How can a binder cover a patch of hydrophobic side chains while satisfying the charges and backbone groups around it? That is the problem on this HEAT repeat domain-containing protein from Thermoprotei, where helices and their adjoining loops place aromatic and aliphatic residues beside lysines and glutamates.

Target sequence: MSSQVDPIQIARLPENQREQQIRSILQMLFTLKEDQAFQALRGVIETLAKRAADDEYINWCKTTMKILASYPDEVVKAGLALRSRVVSSLDKNLQNRDQAIVGRVLQLLDEGSRQKLMRNMK

Starting minibinder, 83 residues: DEDEDEEESEDERLELFALRWALEGAISDIAAARGRNSPEAKREIEEAREDVIRRAEASGSPKLVRKVKRALRRVLAEFEAEQ

Predicted structure:
Amino acid sequence: MSSQVDPIQIARLPENQREQQIRSILQMLFTLKEDQAFQALRGVIETLAKRAADDEYINWCKTTMKILASYPDEVVKAGLALRSRVVSSLDKNLQNRDQAIVGRVLQLLDEGSRQKLMRNMK
Amino acid sequence: DEDEDEEESEDERLELFALRWALEGAISDIAAARGRNSPEAKREIEEAREDVIRRAEASGSPKLVRKVKRALRRVLAEFEAEQ
């Protein structure tokens, strides 16, 4: 049975605690086989897209993308590729919400993080 | 195996996992598009493996390259064993 992560509760944490939890989750995620990581991430993003308030969803994504941007380019590319596959597997209305949230998050990130993420997108 | 005998940074460990994922994801996509056993799938999977190795070589770390090659060998062995 896979571990249950409540991303909404994590999104509500003070930023330092949220960052610690998400860093741990990302490091664990990368240890999994890609198909296992896909299922775990899909559960997280589907929960956010269905049930999180916009500010909670933004907080989760902003923290996750900031941490991801701190990693080497190959890690950023892999994380974004997996995330893209996950979002593409969701119902269309959830995909549309995610697109809007990610657009807002990219505007909120510092320029260095934004550029690191954008150059590793396809 | 002998990987625990060498120290590695967090960045190198994550790079290894990311490069392994790259082949795992490519295999999944290729198999879905071409079928698992088609000549096109076999060729494309070998091209994907070679691309991942080139990306590891670009790091300038011979240690990372050795670890990536070992991990990709295991990925391919598992793919071949699944039917």

Every structure and outcome here is a computational prediction, and none has been measured. The binder meets the target mainly through its first helix. Each round makes one replacement in the current lead, meaning the best design so far.

Round 1. Is the Gly25Ala variant predicted to bind the target less well than the starting design?

Prediction: No, it binds better. Binder Gly25, in the first helix, only grazes target Glu34, whereas alanine rests its methyl group against that residue. The added contact may help, as may alanine's stronger preference for a helix. Gly25Ala is carried forward in the current lead.

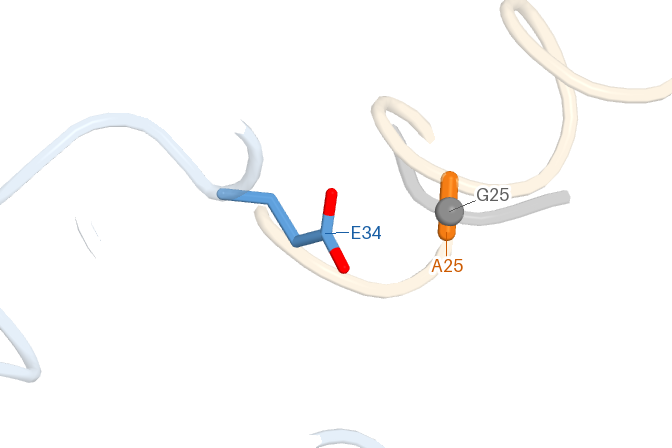
Gly25Ala beside target Glu34, with the old side chain in gray, the new one in orange and target residues in blue. These views use one predicted model apiece and draw its polar contacts as dashes; the text goes by what most predictions agree on, which may be fewer bonds.

Round 2. Is Glu10Asn a gain or a loss for predicted binding?

Prediction: Seemingly neither. Binder Glu10, early in the first helix, hydrogen-bonds to target Gln27 in the starting model but only brushes it in the current lead. The shorter, neutral asparagine does likewise, suggesting that little depends on this charge. Glu10 stays.

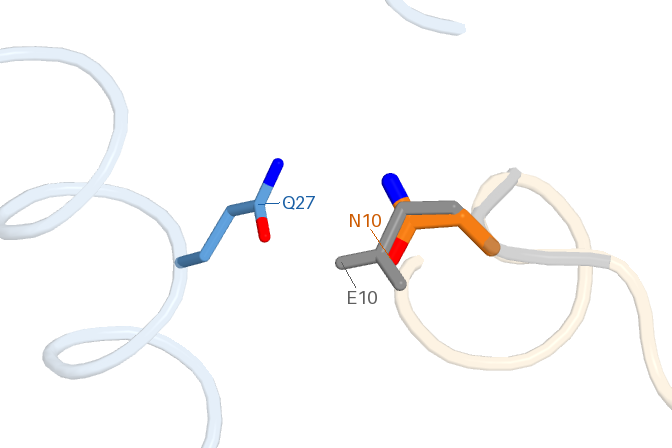
Glu10Asn beside target Gln27.

Round 3. In which direction does the predicted affinity move with Arg20Lys?

Prediction: Downward. From the first helix, binder Arg20 hydrogen-bonds to the backbone of target Phe30, Thr31 and Leu32. Lysine keeps the positive charge but makes no lasting contact. Arginine's broad guanidinium group can reach several carbonyls at once, so its geometry probably matters more than charge alone. Arg20 stays.

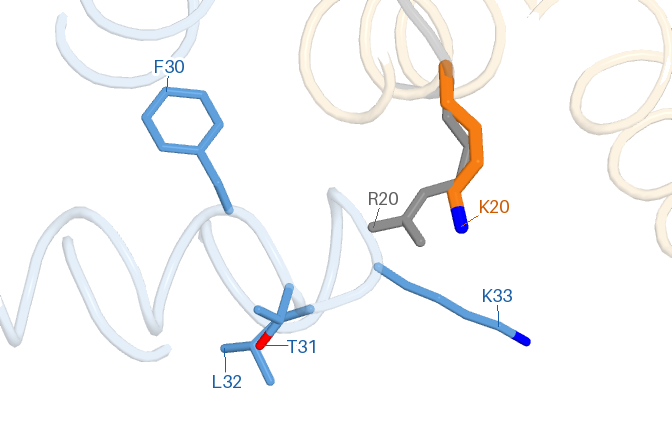
Arg20Lys with target Phe30, Thr31, Leu32 and Lys33.

Round 4. Is the Leu14Val variant expected to bind less well than the current lead?

Prediction: Yes, far less well. Binder Leu14, in the first helix, lies against the hydrophobic cluster of target Phe30, Tyr71 and Val75, and valine touches the same residues. Elsewhere, binder Glu15 gains contact with target Glu74, while binder Trp21 loses target Ala78. These shifts hardly explain so large a loss. Valine, shorter and branched near the backbone, may fill the space poorly and support the helix less well. Leu14 is retained.

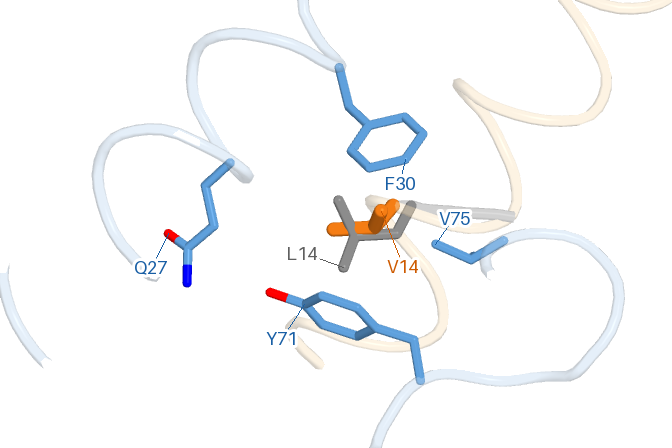
Leu14Val with target Gln27, Phe30, Tyr71 and Val75.

Round 5. Would you expect Phe17Val to be a gain or a loss for binding?

Prediction: Seemingly a gain. Binder Phe17, in the first helix, contacts target Phe30 and Thr31, while valine keeps only Phe30. Binder Arg20 also gives up its hydrogen bonds to the backbone of those two residues, and binder Trp21 loses target Ala78. Lost contacts do not explain an improvement, though a compact side chain might let the helix settle more comfortably. Phe17Val joins Gly25Ala in the current lead.

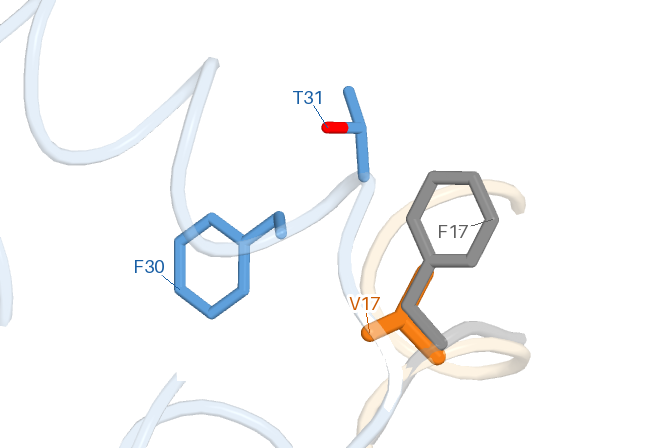
Phe17Val with target Phe30 and Thr31.

Round 6. Which way does the computed affinity move with Glu24Asp?

Prediction: Downward. Binder Glu24, in the first helix, lies along target Lys33 and Glu34 and hydrogen-bonds to the latter's backbone. Aspartate has the same charge but is one methylene shorter, and it scarcely reaches Glu34. Binder Arg20 also loses its bond to the backbone of target Leu32, and binder Ala25 its contact with target Glu34. Reach appears to be the requirement, and Glu24 stays.

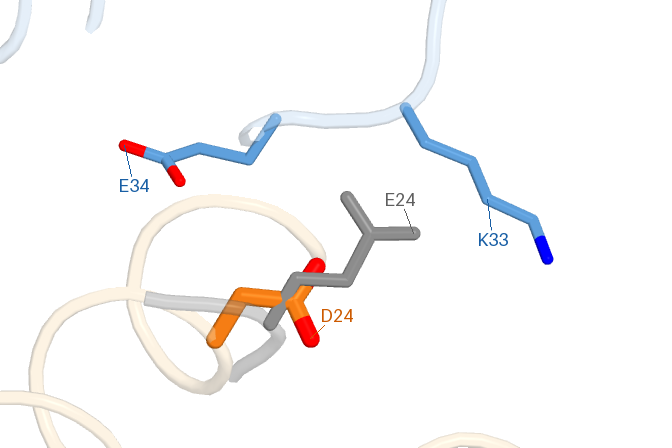
Glu24Asp with target Lys33 and Glu34.

Round 7. Does the Glu15Gln variant, as modelled, bind less well than the current lead?

Prediction: No, about as well. Binder Glu15, in the first helix, rests on Pro72 in a target loop, and glutamine preserves that contact. The two side chains are similar in size and shape, which probably matters more than charge against a proline ring. The current lead is unchanged.

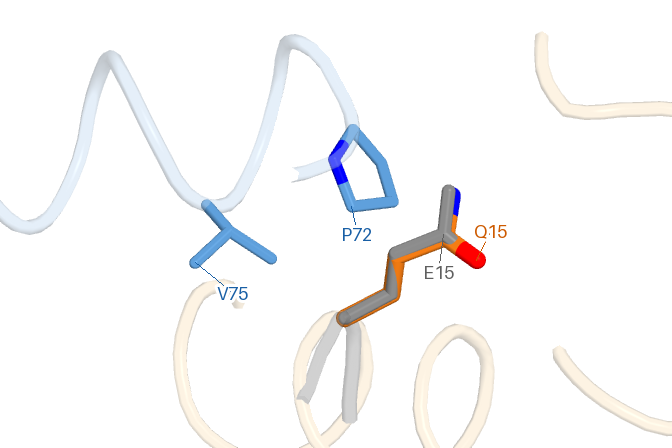
Glu15Gln with target Pro72 and Val75.

Round 8. Does Ala18Gly amount to a gain or a loss for predicted binding?

Prediction: Seemingly a wash. Binder Ala18, in the first helix, sits against target Val75. Without the methyl group, glycine only skims target Glu74, Val75 and Ala78. New contacts nearby may compensate: binder Leu14 reaches target Pro72, binder Val17 reaches target Val75, and binder Arg20 bonds to the backbone of target Phe30. Ala18 is kept.

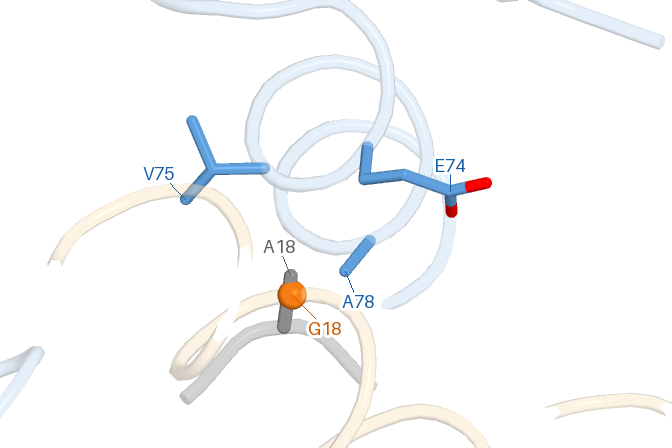
Ala18Gly with target Glu74, Val75 and Ala78.

Round 9. Where does the predicted affinity go with Leu14Phe?

Prediction: Nowhere much; it stays put. Phenylalanine keeps leucine's contacts with target Phe30, Tyr71 and Val75 and extends to Leu26 and Gln27. Binder Glu10 now touches and hydrogen-bonds to target Tyr71, while binder Ala18 loses target Val75. The patch seems to accept a larger hydrophobic group, but the wider footprint brings no net benefit. Leu14 remains.

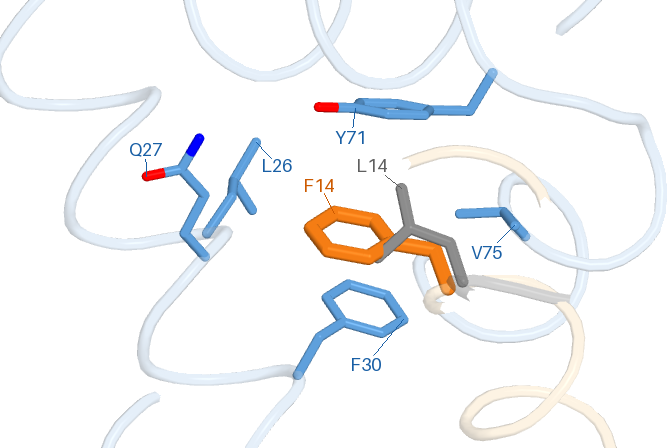
Leu14Phe with target Leu26, Gln27, Phe30, Tyr71 and Val75.

Round 10. Is the Ala25Ser variant predicted to bind less well than the current lead?

Prediction: No, about equally well. Serine meets target Glu34 as alanine does, and its hydroxyl adds no hydrogen bond to the target. Since both fare alike and glycine fared worse than alanine, a small side chain to make this contact may be what counts. Ala25 stays.

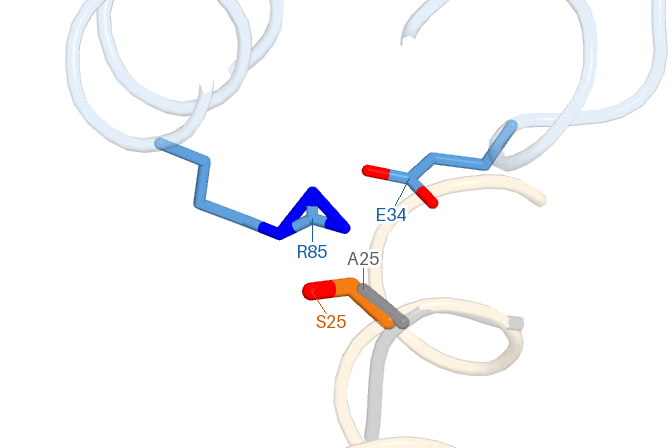
Ala25Ser with target Glu34 and Arg85.

Round 11. Would you call Val17Leu a gain or a loss for modelled binding?

Prediction: Seemingly a loss. Leucine keeps the contact with target Phe30 and restores the one with Thr31, and binder Arg20 regains its bond to the backbone of target Phe30. Both phenylalanine and leucine reach Thr31 from this position, and both fare worse than valine. That suggests extra bulk is unwelcome, although the contacts themselves reveal no penalty. Val17 is retained.

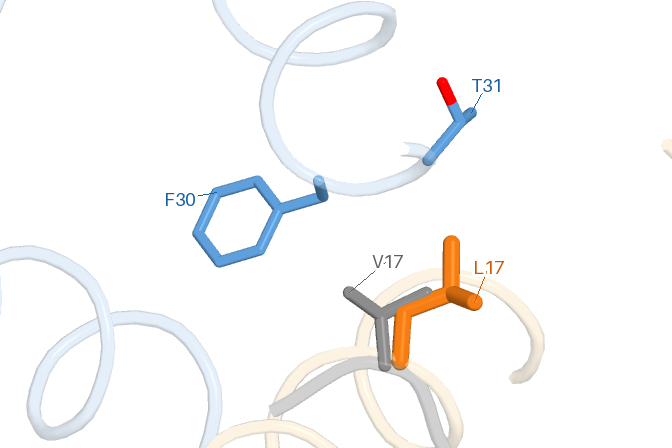
Val17Leu with target Phe30 and Thr31.

Round 12. In which direction does the expected affinity move with Trp21Tyr?

Prediction: Downward. Binder Trp21, in the first helix, nestles among target Leu29, Phe30, Glu34, Ala37 and Leu82 and hydrogen-bonds to the backbone of Leu32. Tyrosine bonds to the backbone of target Leu29 and Leu32 and touches Phe30, Leu32, Lys33, Glu34 and Ala37, but gives up the packing against Leu29 and Leu82. Binder Glu24 and Ala25 also lose target Lys33 and Glu34, respectively. An extra hydrogen bond apparently cannot make up for the larger ring's hydrophobic fit. Trp21 stays.

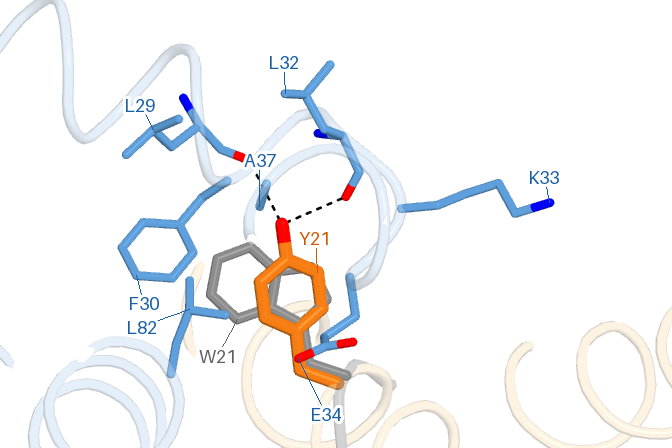
Trp21Tyr with target Leu29, Phe30, Leu32, Lys33, Glu34, Ala37 and Leu82.

Round 13. Is the Trp21Asp variant computed to bind less well than the current lead?

Prediction: Yes, far less well. With aspartate in place of the ring that lay against target Leu29, Phe30 and Leu82, the binder can no longer be placed reliably on the target. A short carboxylate would presumably leave that hydrophobic pocket unfilled and be costly to remove from water. The replacement is dropped.

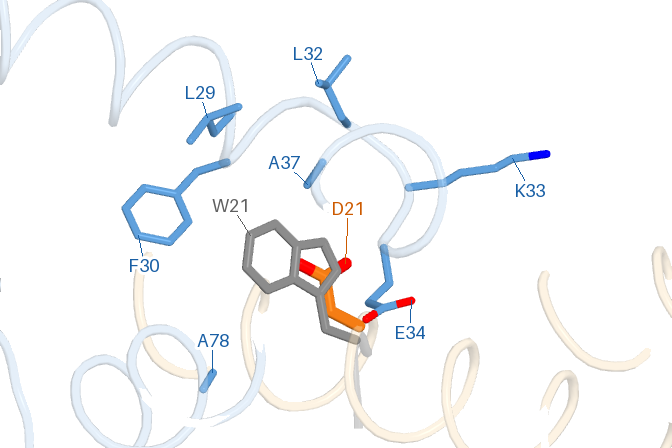
The Trp21Asp variant laid onto the earlier design's pose, with target residues including Leu29, Phe30, Leu32 and Ala78.

Round 14. Is Ala18Met a gain or a loss for computed binding?

Prediction: Seemingly a large loss. Alanine touches only target Val75, while methionine also reaches Phe30 and Ala78. However, binder Glu15 loses target Pro72, and binder Arg55 no longer lies against target Glu74. Given that glycine was tolerated, a likely reading is that the surfaces approach closely here and a long side chain disturbs the fit of its neighbours. Ala18 remains.

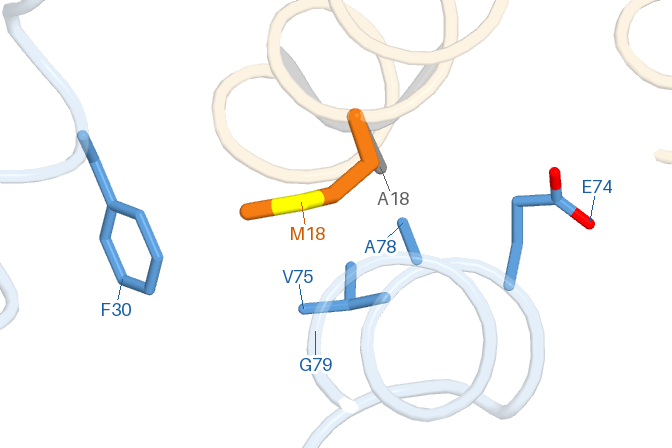
Ala18Met with target Phe30, Glu74, Val75, Ala78 and Gly79.

Round 15. Which way does the predicted affinity move with Trp21Leu?

Prediction: Steeply downward. Leucine is hydrophobic, but it has neither tryptophan's broad, flat face nor a donor for the backbone of target Leu32. No dependable bound arrangement emerges, which suggests that hydrophobicity alone is insufficient in this pocket. Trp21 is kept.

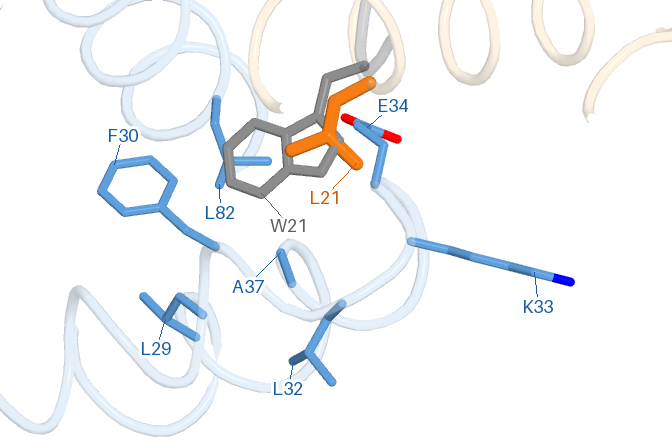
The Trp21Leu variant laid onto the earlier design's pose, with target residues including Leu29, Phe30, Leu32 and Leu82.

Round 16. Should the Trp21His variant be expected to bind less well than the current lead?

Prediction: Yes, much less well. Histidine has a ring NH that could in principle copy tryptophan's bond to target Leu32, yet it holds no consistent contact with the target. Its ring is probably too small and polar to seat itself among the hydrophobic residues that surround the indole. The current lead stands.

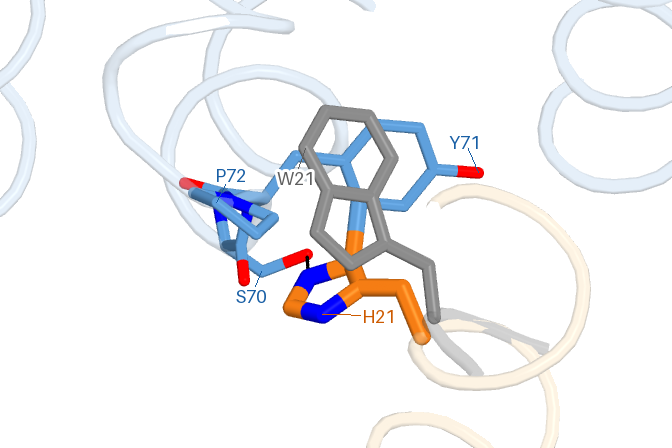
Trp21His with the old binder laid onto the new pose, alongside target Ser70, Tyr71 and Pro72.

Round 17. In your view, is Trp21Phe a gain or a loss for predicted binding?

Prediction: Seemingly a loss. Phenylalanine contacts target Phe30, Lys33, Glu34 and Ala37, but misses Leu29 and Leu82 and cannot bond to the Leu32 backbone. Binder Glu24 also loses target Lys33. Like tyrosine, it costs less than aspartate, leucine or histidine, so a six-membered aromatic ring appears to do part of the indole's job. Trp21 remains.

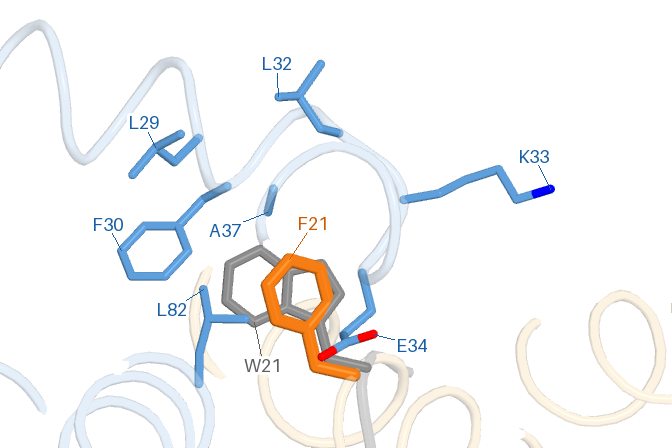
Trp21Phe with target Leu29, Phe30, Leu32, Lys33, Glu34, Ala37 and Leu82.

Round 18. In which direction does the modelled affinity move with Arg55Tyr?

Prediction: Sharply downward. Binder Arg55 reaches from the second helix to lie against target Glu74 and form a salt bridge with it. Neutral tyrosine makes only glancing contact. The loss probably reflects an acidic residue left without its positive partner, together with the lost packing. Arg55 stays.

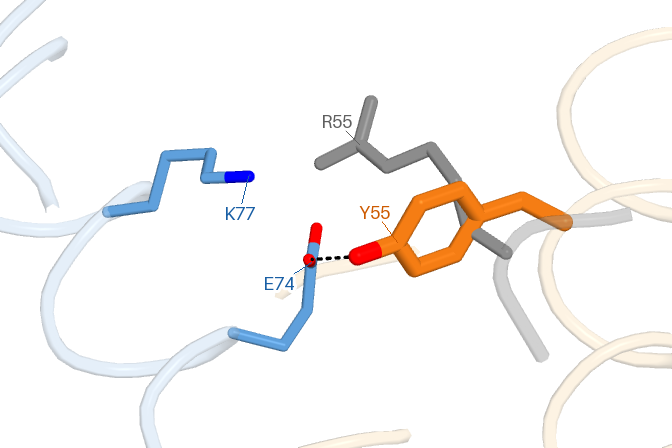
Arg55Tyr with target Glu74 and Lys77.

Round 19. Is the Leu14Met variant predicted to bind less well than the current lead?

Prediction: No, about as well. Methionine covers target Phe30, Tyr71 and Val75 as leucine does. Binder Arg13 gains a bond to the backbone of target Phe30, while binder Glu24 loses contact with target Lys33. Leucine, phenylalanine and methionine all extend farther than valine and lack its branch beside the backbone, which may explain their similar showing. Leu14 is retained.

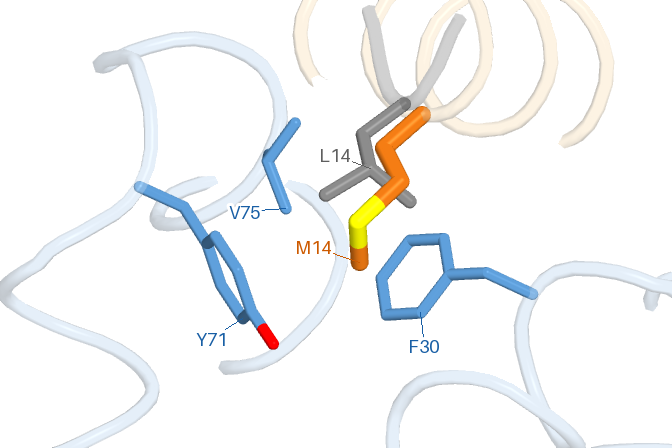
Leu14Met with target Phe30, Tyr71 and Val75.

The best design overall is Gly25Ala+Phe17Val. It is predicted to bind far better than the starting design, and its interface is modelled with confidence.

Final sequence: DEDEDEEESEDERLELVALRWALEAAISDIAAARGRNSPEAKREIEEAREDVIRRAEASGSPKLVRKVKRALRRVLAEFEAEQ

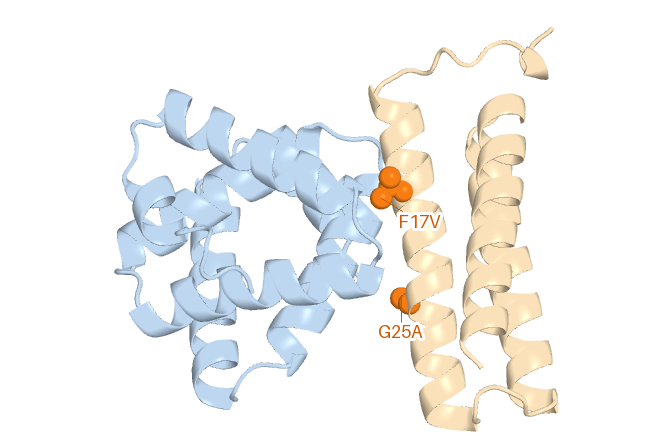
The whole final complex, with the target in pale blue, the binder in pale orange and the side chains from Gly25Ala+Phe17Val as orange spheres.

What does this target want from a binder? The predictions favor a helix anchored by tryptophan at position 21, which reaches target Leu29 and Leu82 while bonding to the backbone of Leu32. Binder position 14 needs a sizeable hydrophobic residue against target Phe30, Tyr71 and Val75, and leucine, methionine or phenylalanine will serve. Around these anchors, compact binder residues do best: valine at 17, alanine or glycine at 18, and alanine or serine at 25.

Among polar contacts, the predictions favor binder Arg20 and Glu24 for the backbone of target Leu32 and Glu34, and binder Arg55 opposite target Glu74. Binder Glu78, in the third helix, forms a salt bridge with target Lys33, but its contribution is untested. The charges at binder positions 10 and 15 each appear dispensable.

The predictions argue against replacing the tryptophan, adding bulk at binder positions 17 or 18, placing valine at 14 or glycine at 25, shortening the polar side chains at 20 or 24, and giving up the salt bridge at 55.